# Side-chain swaps in a minibinder for cytochrome c oxidase assembly factor 6

The target is cytochrome c oxidase assembly factor 6 from Tremellales.

Target sequence: MFGLFSSSSSSPPPTTSTNPPNKAERQACWDSRDTYFTCLTDNGVRLAGEEGKGVCEKEKEVYSRNCGKSWIDYFNKRRALELRQKATFDAASKQRDENPANVGR

Starting binder sequence: QSLLEMVEMLYEIVKKNVGDKELLELLKIIRKMVEEQGDDDEDMEEIVRDIAGEVMRKIIEKAKKNQ

Folding the sequences together gives this model.
């Protein structure tokens, strides 16, 4: 455990009573969000809450512990909106292909 | 105060011009978050800016459909 903090680490440590207040908590929330959403995508789950029992349950638990309710509601609904927009865009792009000639990022 | 006013303005724009219920619900959540975190939060400012872009895209999409 101690050696991980003195060198580069690939995963954040569990958060318990630390000095950096809002930044460390927010970083843990956003990291656990990314982990949970990646798990949903890897398991073919479209909407948070529809994954079924046992699927991504550990990732959801960490996400729910690290993030406040309002952040969870926001992230879940923002992802749902983004997925809906992506489905609409993919359907439209089959007929019209916007080439990446202007990679504005 | 200005973030809260911006979110409320975006809500009215979507309600009048787009009518997207999911986007309206998301704006309600963002409003609540701004009230909880305050106007000087950089992450809230980025979130409000992100949603303003989405509102603009929806308005443009609706305008194209009405042609």
């Amino acid at each position: 455990m101690f050696g991980l903090f003195s060198s580069s680490s690939s995963s954040p440590p569990p958060t318990t009573s630390t000095n950096p207040p809002n930044k460390a908590e927010r970083q843990a929330c956003w990291d656990s969000r990314d982990t949970y959403f990646t798990c949903l995508t890897d398991n073919g789950v479209r909407l948070a809450g529809e994954e079924g029992k046992g699927v991504c349950e550990k990732e959801k638990e960490v996400y729910s512990r690290n993030c406040g309710k309002s952040w969870i509601d926001y992230f879940n609904k923002r992802r749902a909106l983004e997925l809906r927009q992506k489905a609409t865009f993919d359907a439209a792009s089959k007929q019209r292909d916007e080439n990446p000639a202007n990679v504005g990022r | 105060q200005s973030l809260l006013e911006m979110v409320e303005m975006l809500y009215e724009i979507v309600k009048k011009n787009v009518g997207d219920k999911e986007l309206l619900e998301l704006l309600k959540i963002i409003r609540k978050m701004v009230e909880e975190q305050g106007d000087d939060d950089e992450d809230m400012e980025e979130i409000v800016r992100d949603i303003a872009g989405e509102v603009m895209r929806k308005i443009i999409e609706k305008a194209k459909k009405n042609q």

All structures here are computer predictions, and each outcome is calculated from the modelled interface rather than measured.

## Along binder helices 2 and 3

Problem: The first round tries K58Q in binder helix 3. How does it compare with the parent, the best design so far, which for now is the starting binder?

Solution: No real change in affinity is expected. Lys58 sits near the target's Arg84, another positive charge, while neutral Gln58 only grazes Arg84 and Gln85. Any repulsion relieved seems too weak to matter, and the parent stays.

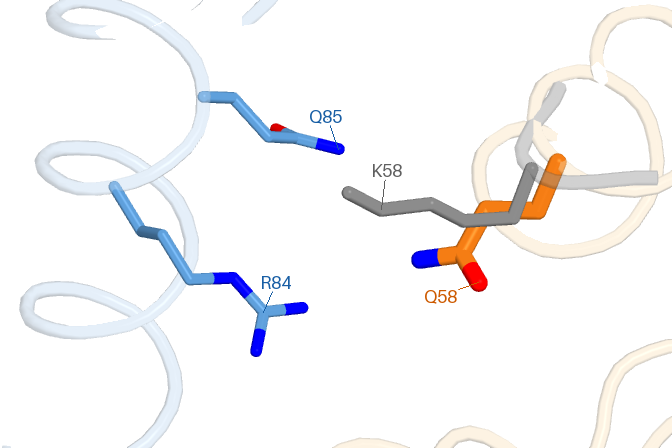
K58Q near target Arg84 and Gln85, with the old side chain gray, the new one orange and target residues blue. These views use one predicted model apiece and draw its polar contacts as dashes; the text goes by what most predictions agree on, which may be fewer bonds.

Problem: What does E25W do in helix 2?

Solution: It comes out level in the prediction and is not kept. Trp25 rests against the target's Lys77, as Glu25 does, so the larger ring finds no new partner. Binder Glu22 also gains contact with Lys77, while binder Leu26 loses touch with the target's Arg78.

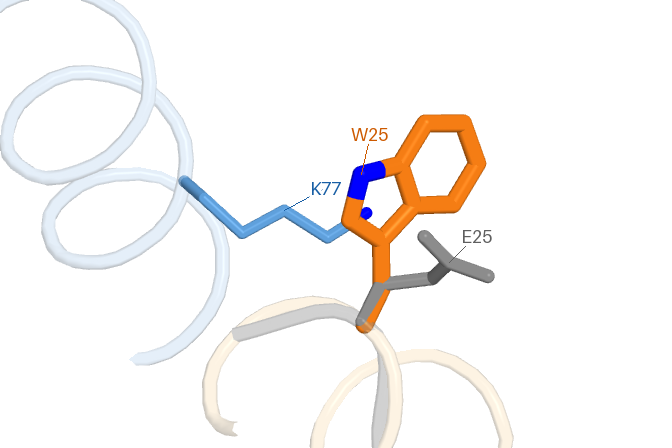
E25W beside target Lys77, with the old binder overlaid on the new pose.

Problem: One turn along helix 2, how does I29Y fare?

Solution: This swap is expected to reduce affinity, so Ile29 stays. Both residues pack against the target's Asp73, Tyr74 and Lys77. Elsewhere, binder Glu25 gains a salt bridge to Lys77 and Gln37 reaches the target's Trp71, while Glu22 stops packing on Arg84. These contacts do not clearly explain the setback; compact isoleucine may simply fit better.

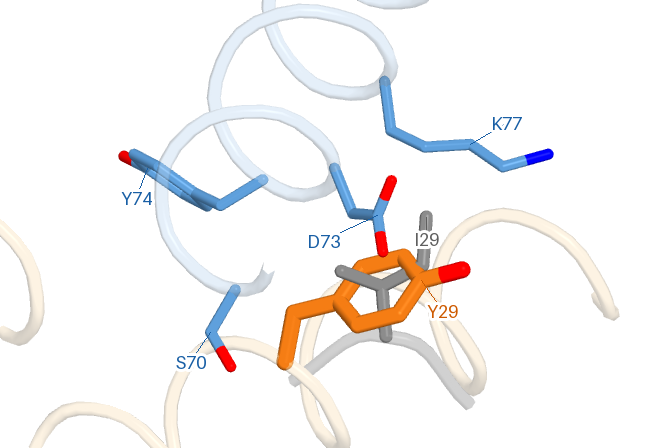
I29Y among target Ser70, Asp73, Tyr74 and Lys77.

Problem: Does A63K, near the end of helix 3, make a difference?

Solution: It is expected neither to help nor to hurt. Neither Ala63 nor Lys63 keeps steady contact with the target, so the added charge appears to have no partner. The parent is unchanged.

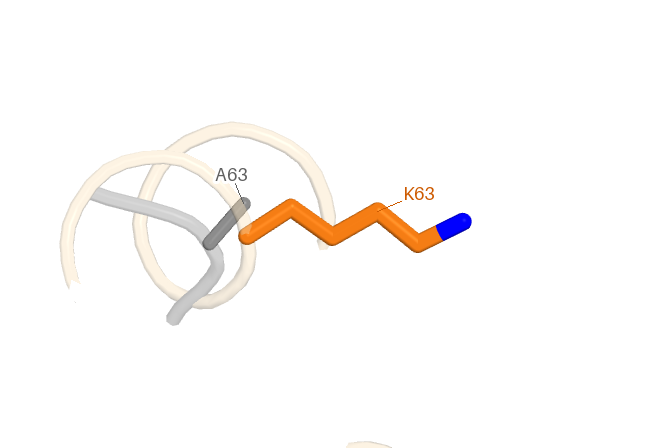
A63K with the old binder overlaid on the new pose and no target residue close enough to draw.

## Around the target's Trp71, Arg78 and Arg84

Problem: What follows from M33Y in helix 2?

Solution: The design comes out far behind in the prediction and is dropped. Met33 lies against the target's Ser70, Trp71 and Tyr74. With Tyr33 the binder adopts a different pose, and the ring meets the target's Pro20, Pro21 and Arg26 instead. A rigid ring probably cannot fit where slender, flexible methionine does.

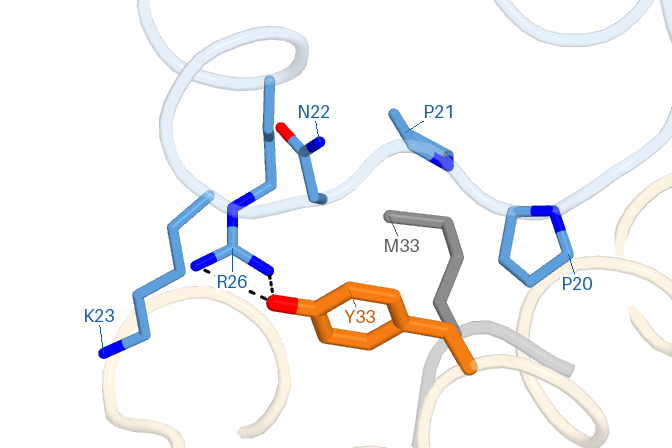
M33Y near target Pro20, Pro21, Asn22, Lys23 and Arg26, with the old binder overlaid on the new pose.

Problem: How does the binder respond to E54V in helix 3?

Solution: Predicted affinity stays about the same. Glu54 packs on the target's Arg78 and forms a salt bridge with it, whereas Val54 only brushes Arg78 and Leu81. The bridge appears dispensable, perhaps because water competes for these charges. The swap is not carried forward.

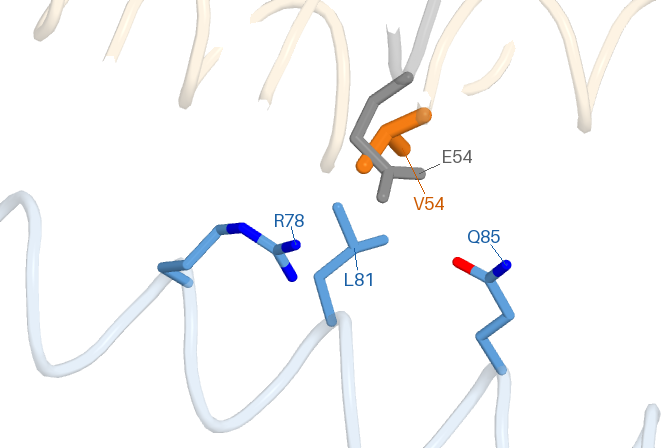
E54V beside target Arg78, Leu81 and Gln85.

Problem: Back in helix 3, what is the effect of K58R?

Solution: The prediction is essentially a tie, leaving the parent in place. Arg58, like Lys58, holds a positive charge near the target's Arg84. Since glutamine also ties, the interface seems largely indifferent to whether this position is positive or neutral.

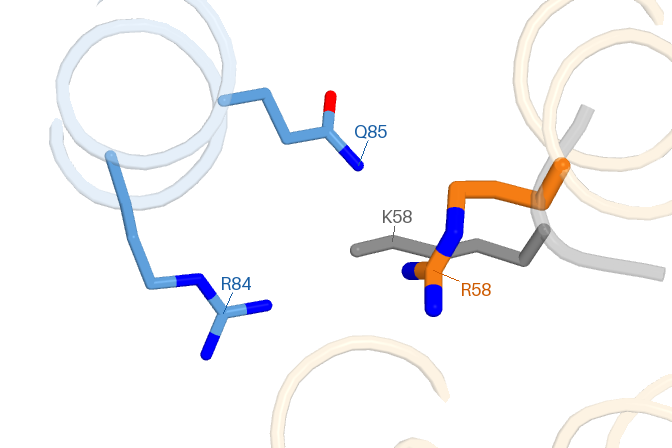
K58R near target Arg84 and Gln85.

Problem: This round makes I47W, earlier in helix 3. What happens?

Solution: The swap is expected to hurt badly and is discarded. Ile47 nestles against the target's Trp71 and Tyr74, but with Trp47 no reliable binding pose emerges. There are no new contacts to interpret, though a plausible cause is that the bulky indole overfills the space beside those rings.

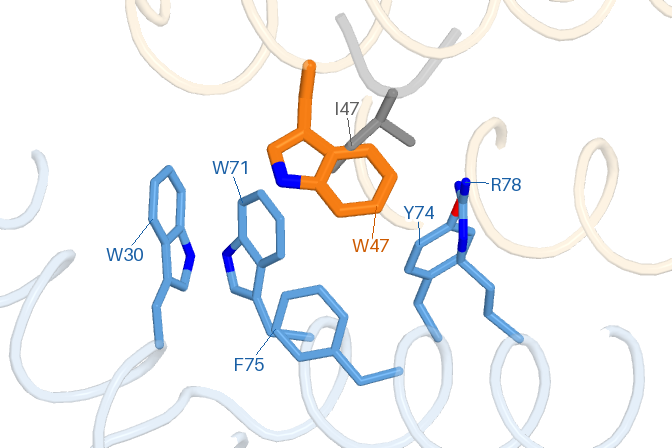
I47W among target Trp30, Trp71, Tyr74, Phe75 and Arg78.

Problem: Where does Q37S, in helix 2, leave the design?

Solution: It finishes about even with the parent in the prediction, and Gln37 stays. Glutamine hydrogen-bonds to the target's Arg26, while the shorter serine makes no lasting contact. Binder Glu36 also loses its hydrogen bond to the target's Ser70. These polar links apparently contribute little.

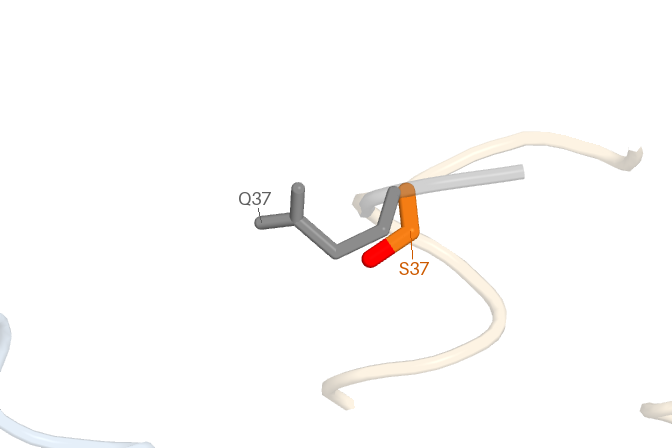
Q37S with the old binder overlaid on the new pose and no target residue near enough to show.

## The helix 2 face

Problem: E22R reverses a charge near the start of helix 2. What is the result?

Solution: Little change in affinity is expected, and the parent stands. Glu22 packs on the target's Arg84 and forms a salt bridge with it; Arg22 keeps the packing but brings like charges together. Binder Asp20 loses its own bridge to Arg84, while Gln37 gains contact with the target's Trp71. Charge pairing with Arg84 seems to count for little.

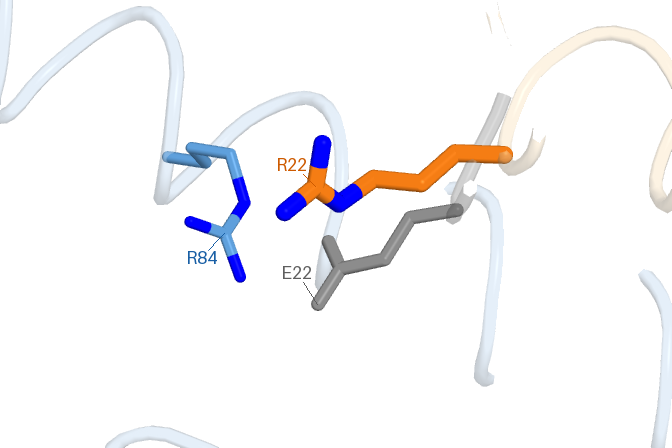
E22R next to target Arg84.

Problem: How does M33W perform in the middle of helix 2?

Solution: It is expected to reduce affinity sharply, so Met33 remains. Methionine's packing on the target's Ser70, Trp71 and Tyr74 gives way to a complex with no dependable pose. Together with the tyrosine result, this suggests that the site lacks room for a large aromatic ring.

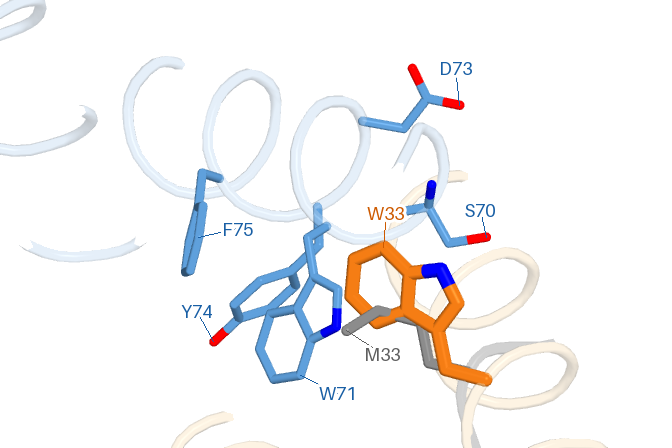
M33W near target Ser70, Trp71, Asp73, Tyr74 and Phe75, with the variant overlaid on the earlier design's pose.

Problem: E22D shortens the acidic side chain in helix 2. Does that matter?

Solution: The two designs come out roughly equal in the prediction. Glu22 pairs with the target's Arg84, while Asp22 packs against and forms salt bridges with both Lys77 and Arg84. The extra pairing brings no evident benefit, and the swap is left behind.

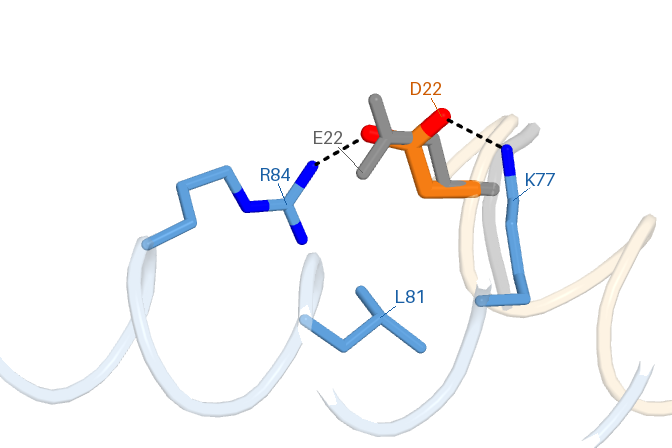
E22D among target Lys77, Leu81 and Arg84.

Problem: What does L26R do, one turn further along?

Solution: A large loss of affinity is expected, and the swap is rejected. Binder Leu26 packs on the target's Tyr74, Lys77 and Arg78, but the new arginine contacts only Leu81. The salt bridges from binder Asp20 to Arg84 and Asp50 to Arg78 also disappear. A positive charge is probably unwelcome between Lys77 and Arg78, and it gives up leucine's nonpolar packing.

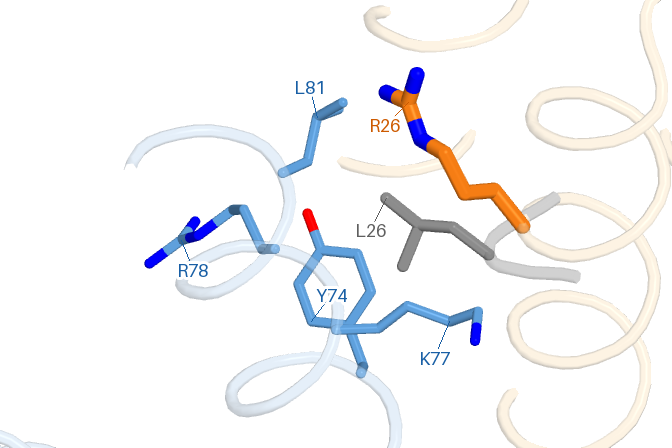
L26R with target Tyr74, Lys77, Arg78 and Leu81.

Problem: How does Q37F, toward the end of helix 2, compare with the parent?

Solution: It is expected to enhance affinity and becomes the new parent. Gln37's hydrogen bond to the target's Arg26 is replaced by Phe37 packing against the target's Trp71. Serine loses the same bond to no effect, so the gain likely comes from covering tryptophan's nonpolar surface with another ring.

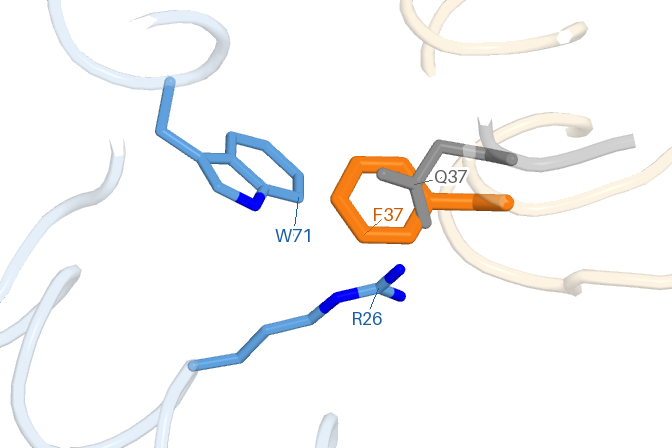
Q37F beside target Arg26 and Trp71.

Problem: With Phe37 in place, what does L26F do in helix 2?

Solution: This design comes out ahead in the prediction, so the parent now carries both phenylalanines. Phe26 retains leucine's contacts with the target's Tyr74, Lys77 and Arg78 and extends to Leu81. The broader ring can cover the nonpolar stems of lysine and arginine, which seems to outweigh the loss of binder Asp50's salt bridge to Arg78.

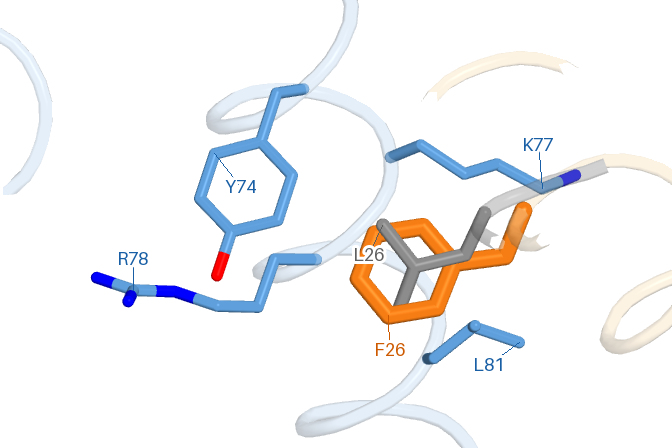
L26F against target Tyr74, Lys77, Arg78 and Leu81.

## Helix 1 and the patch around the target's Lys77

Problem: What comes of E12D in helix 1?

Solution: Affinity is expected to hold steady. Neither Glu12 nor Asp12 has a stable contact with the target, and the charge is unchanged, so there is little for the interface to respond to. The parent keeps Glu12.

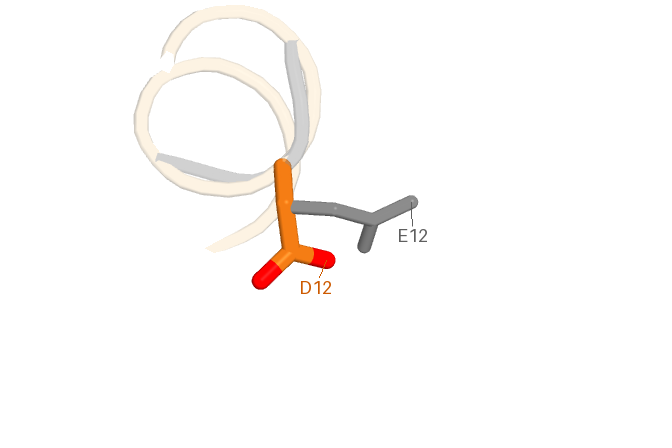
E12D with the old binder overlaid on the new pose and no target residue within drawing range.

Problem: F26E places an acid in helix 2. How does it fare?

Solution: It is expected to hurt, and Phe26 is retained. Glu26 still packs on the target's Lys77, Arg78 and Leu81, and both it and binder Glu54 gain salt bridges to Arg78. However, phenylalanine's contact with Tyr74 is lost. Arginine here also loses Tyr74, suggesting that nonpolar packing on this ring is worth more than charge pairing.

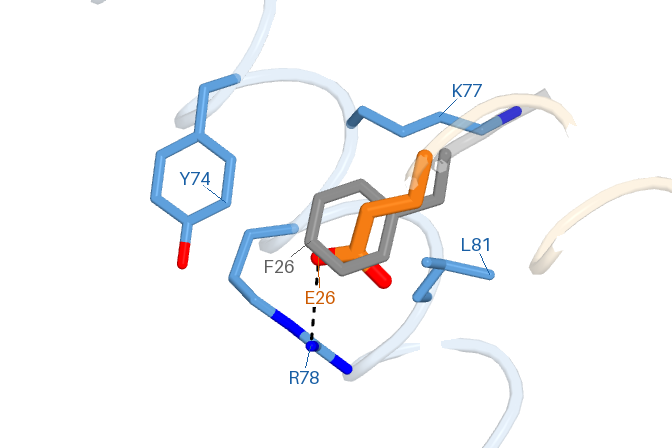
F26E among target Tyr74, Lys77, Arg78 and Leu81.

Problem: What is the outcome of E22W near the start of helix 2?

Solution: The variant falls behind in the prediction and is set aside. In the current parent, Glu22 packs on the target's Lys77 and forms a salt bridge with it. Trp22 gives up the bridge and lies against Lys77, Ala80 and Leu81, while binder Glu54 gains packing on Leu81 and a hydrogen bond to Gln85. The contacts leave the cause unclear: the lost bridge may matter, but arginine is tolerated here in the earlier parent, so the bulky ring may be responsible.

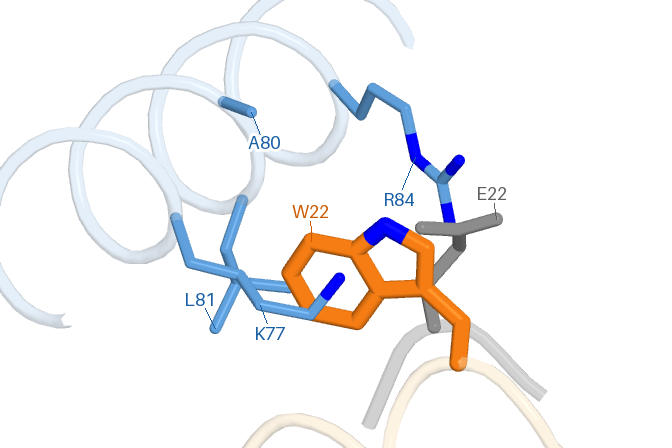
E22W with target Lys77, Ala80, Leu81 and Arg84.

## What this target wants from a binder

The best design carries Q37F and L26F. It comes out far ahead of the starting binder in the prediction, with a confidently modelled interface.

Final binder sequence: QSLLEMVEMLYEIVKKNVGDKELLEFLKIIRKMVEEFGDDDEDMEEIVRDIAGEVMRKIIEKAKKNQ

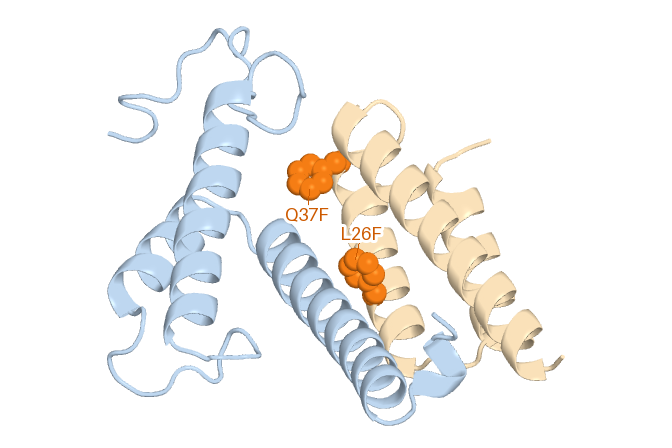
The whole final complex, with the target pale blue, the binder pale orange and the side chains that differ from the start as orange spheres.

The predictions favor a nonpolar face on binder helices 2 and 3 that covers the target's Trp71 and Tyr74. Phenylalanine suits both ends, at position 37 against Trp71 and at position 26 against Tyr74, Lys77, Arg78 and Leu81. Between them, the predictions favor the slimmer Ile29, Met33 and Ile47. Binder Ile30 and Met44 also pack on the target's rings, but neither is varied.

Polar contacts around this core appear more negotiable. Those of binder Glu54 and Gln37 can be lost at little predicted cost, and the swaps at positions 12, 25, 58 and 63 change little. The salt bridges from binder Asp41 and Asp43 to the target's Arg26 persist in the final design, though their worth is untested.

The predictions argue against large aromatic rings at binder positions 29, 33 and 47, tryptophan at 22, and either arginine or glutamate at 26.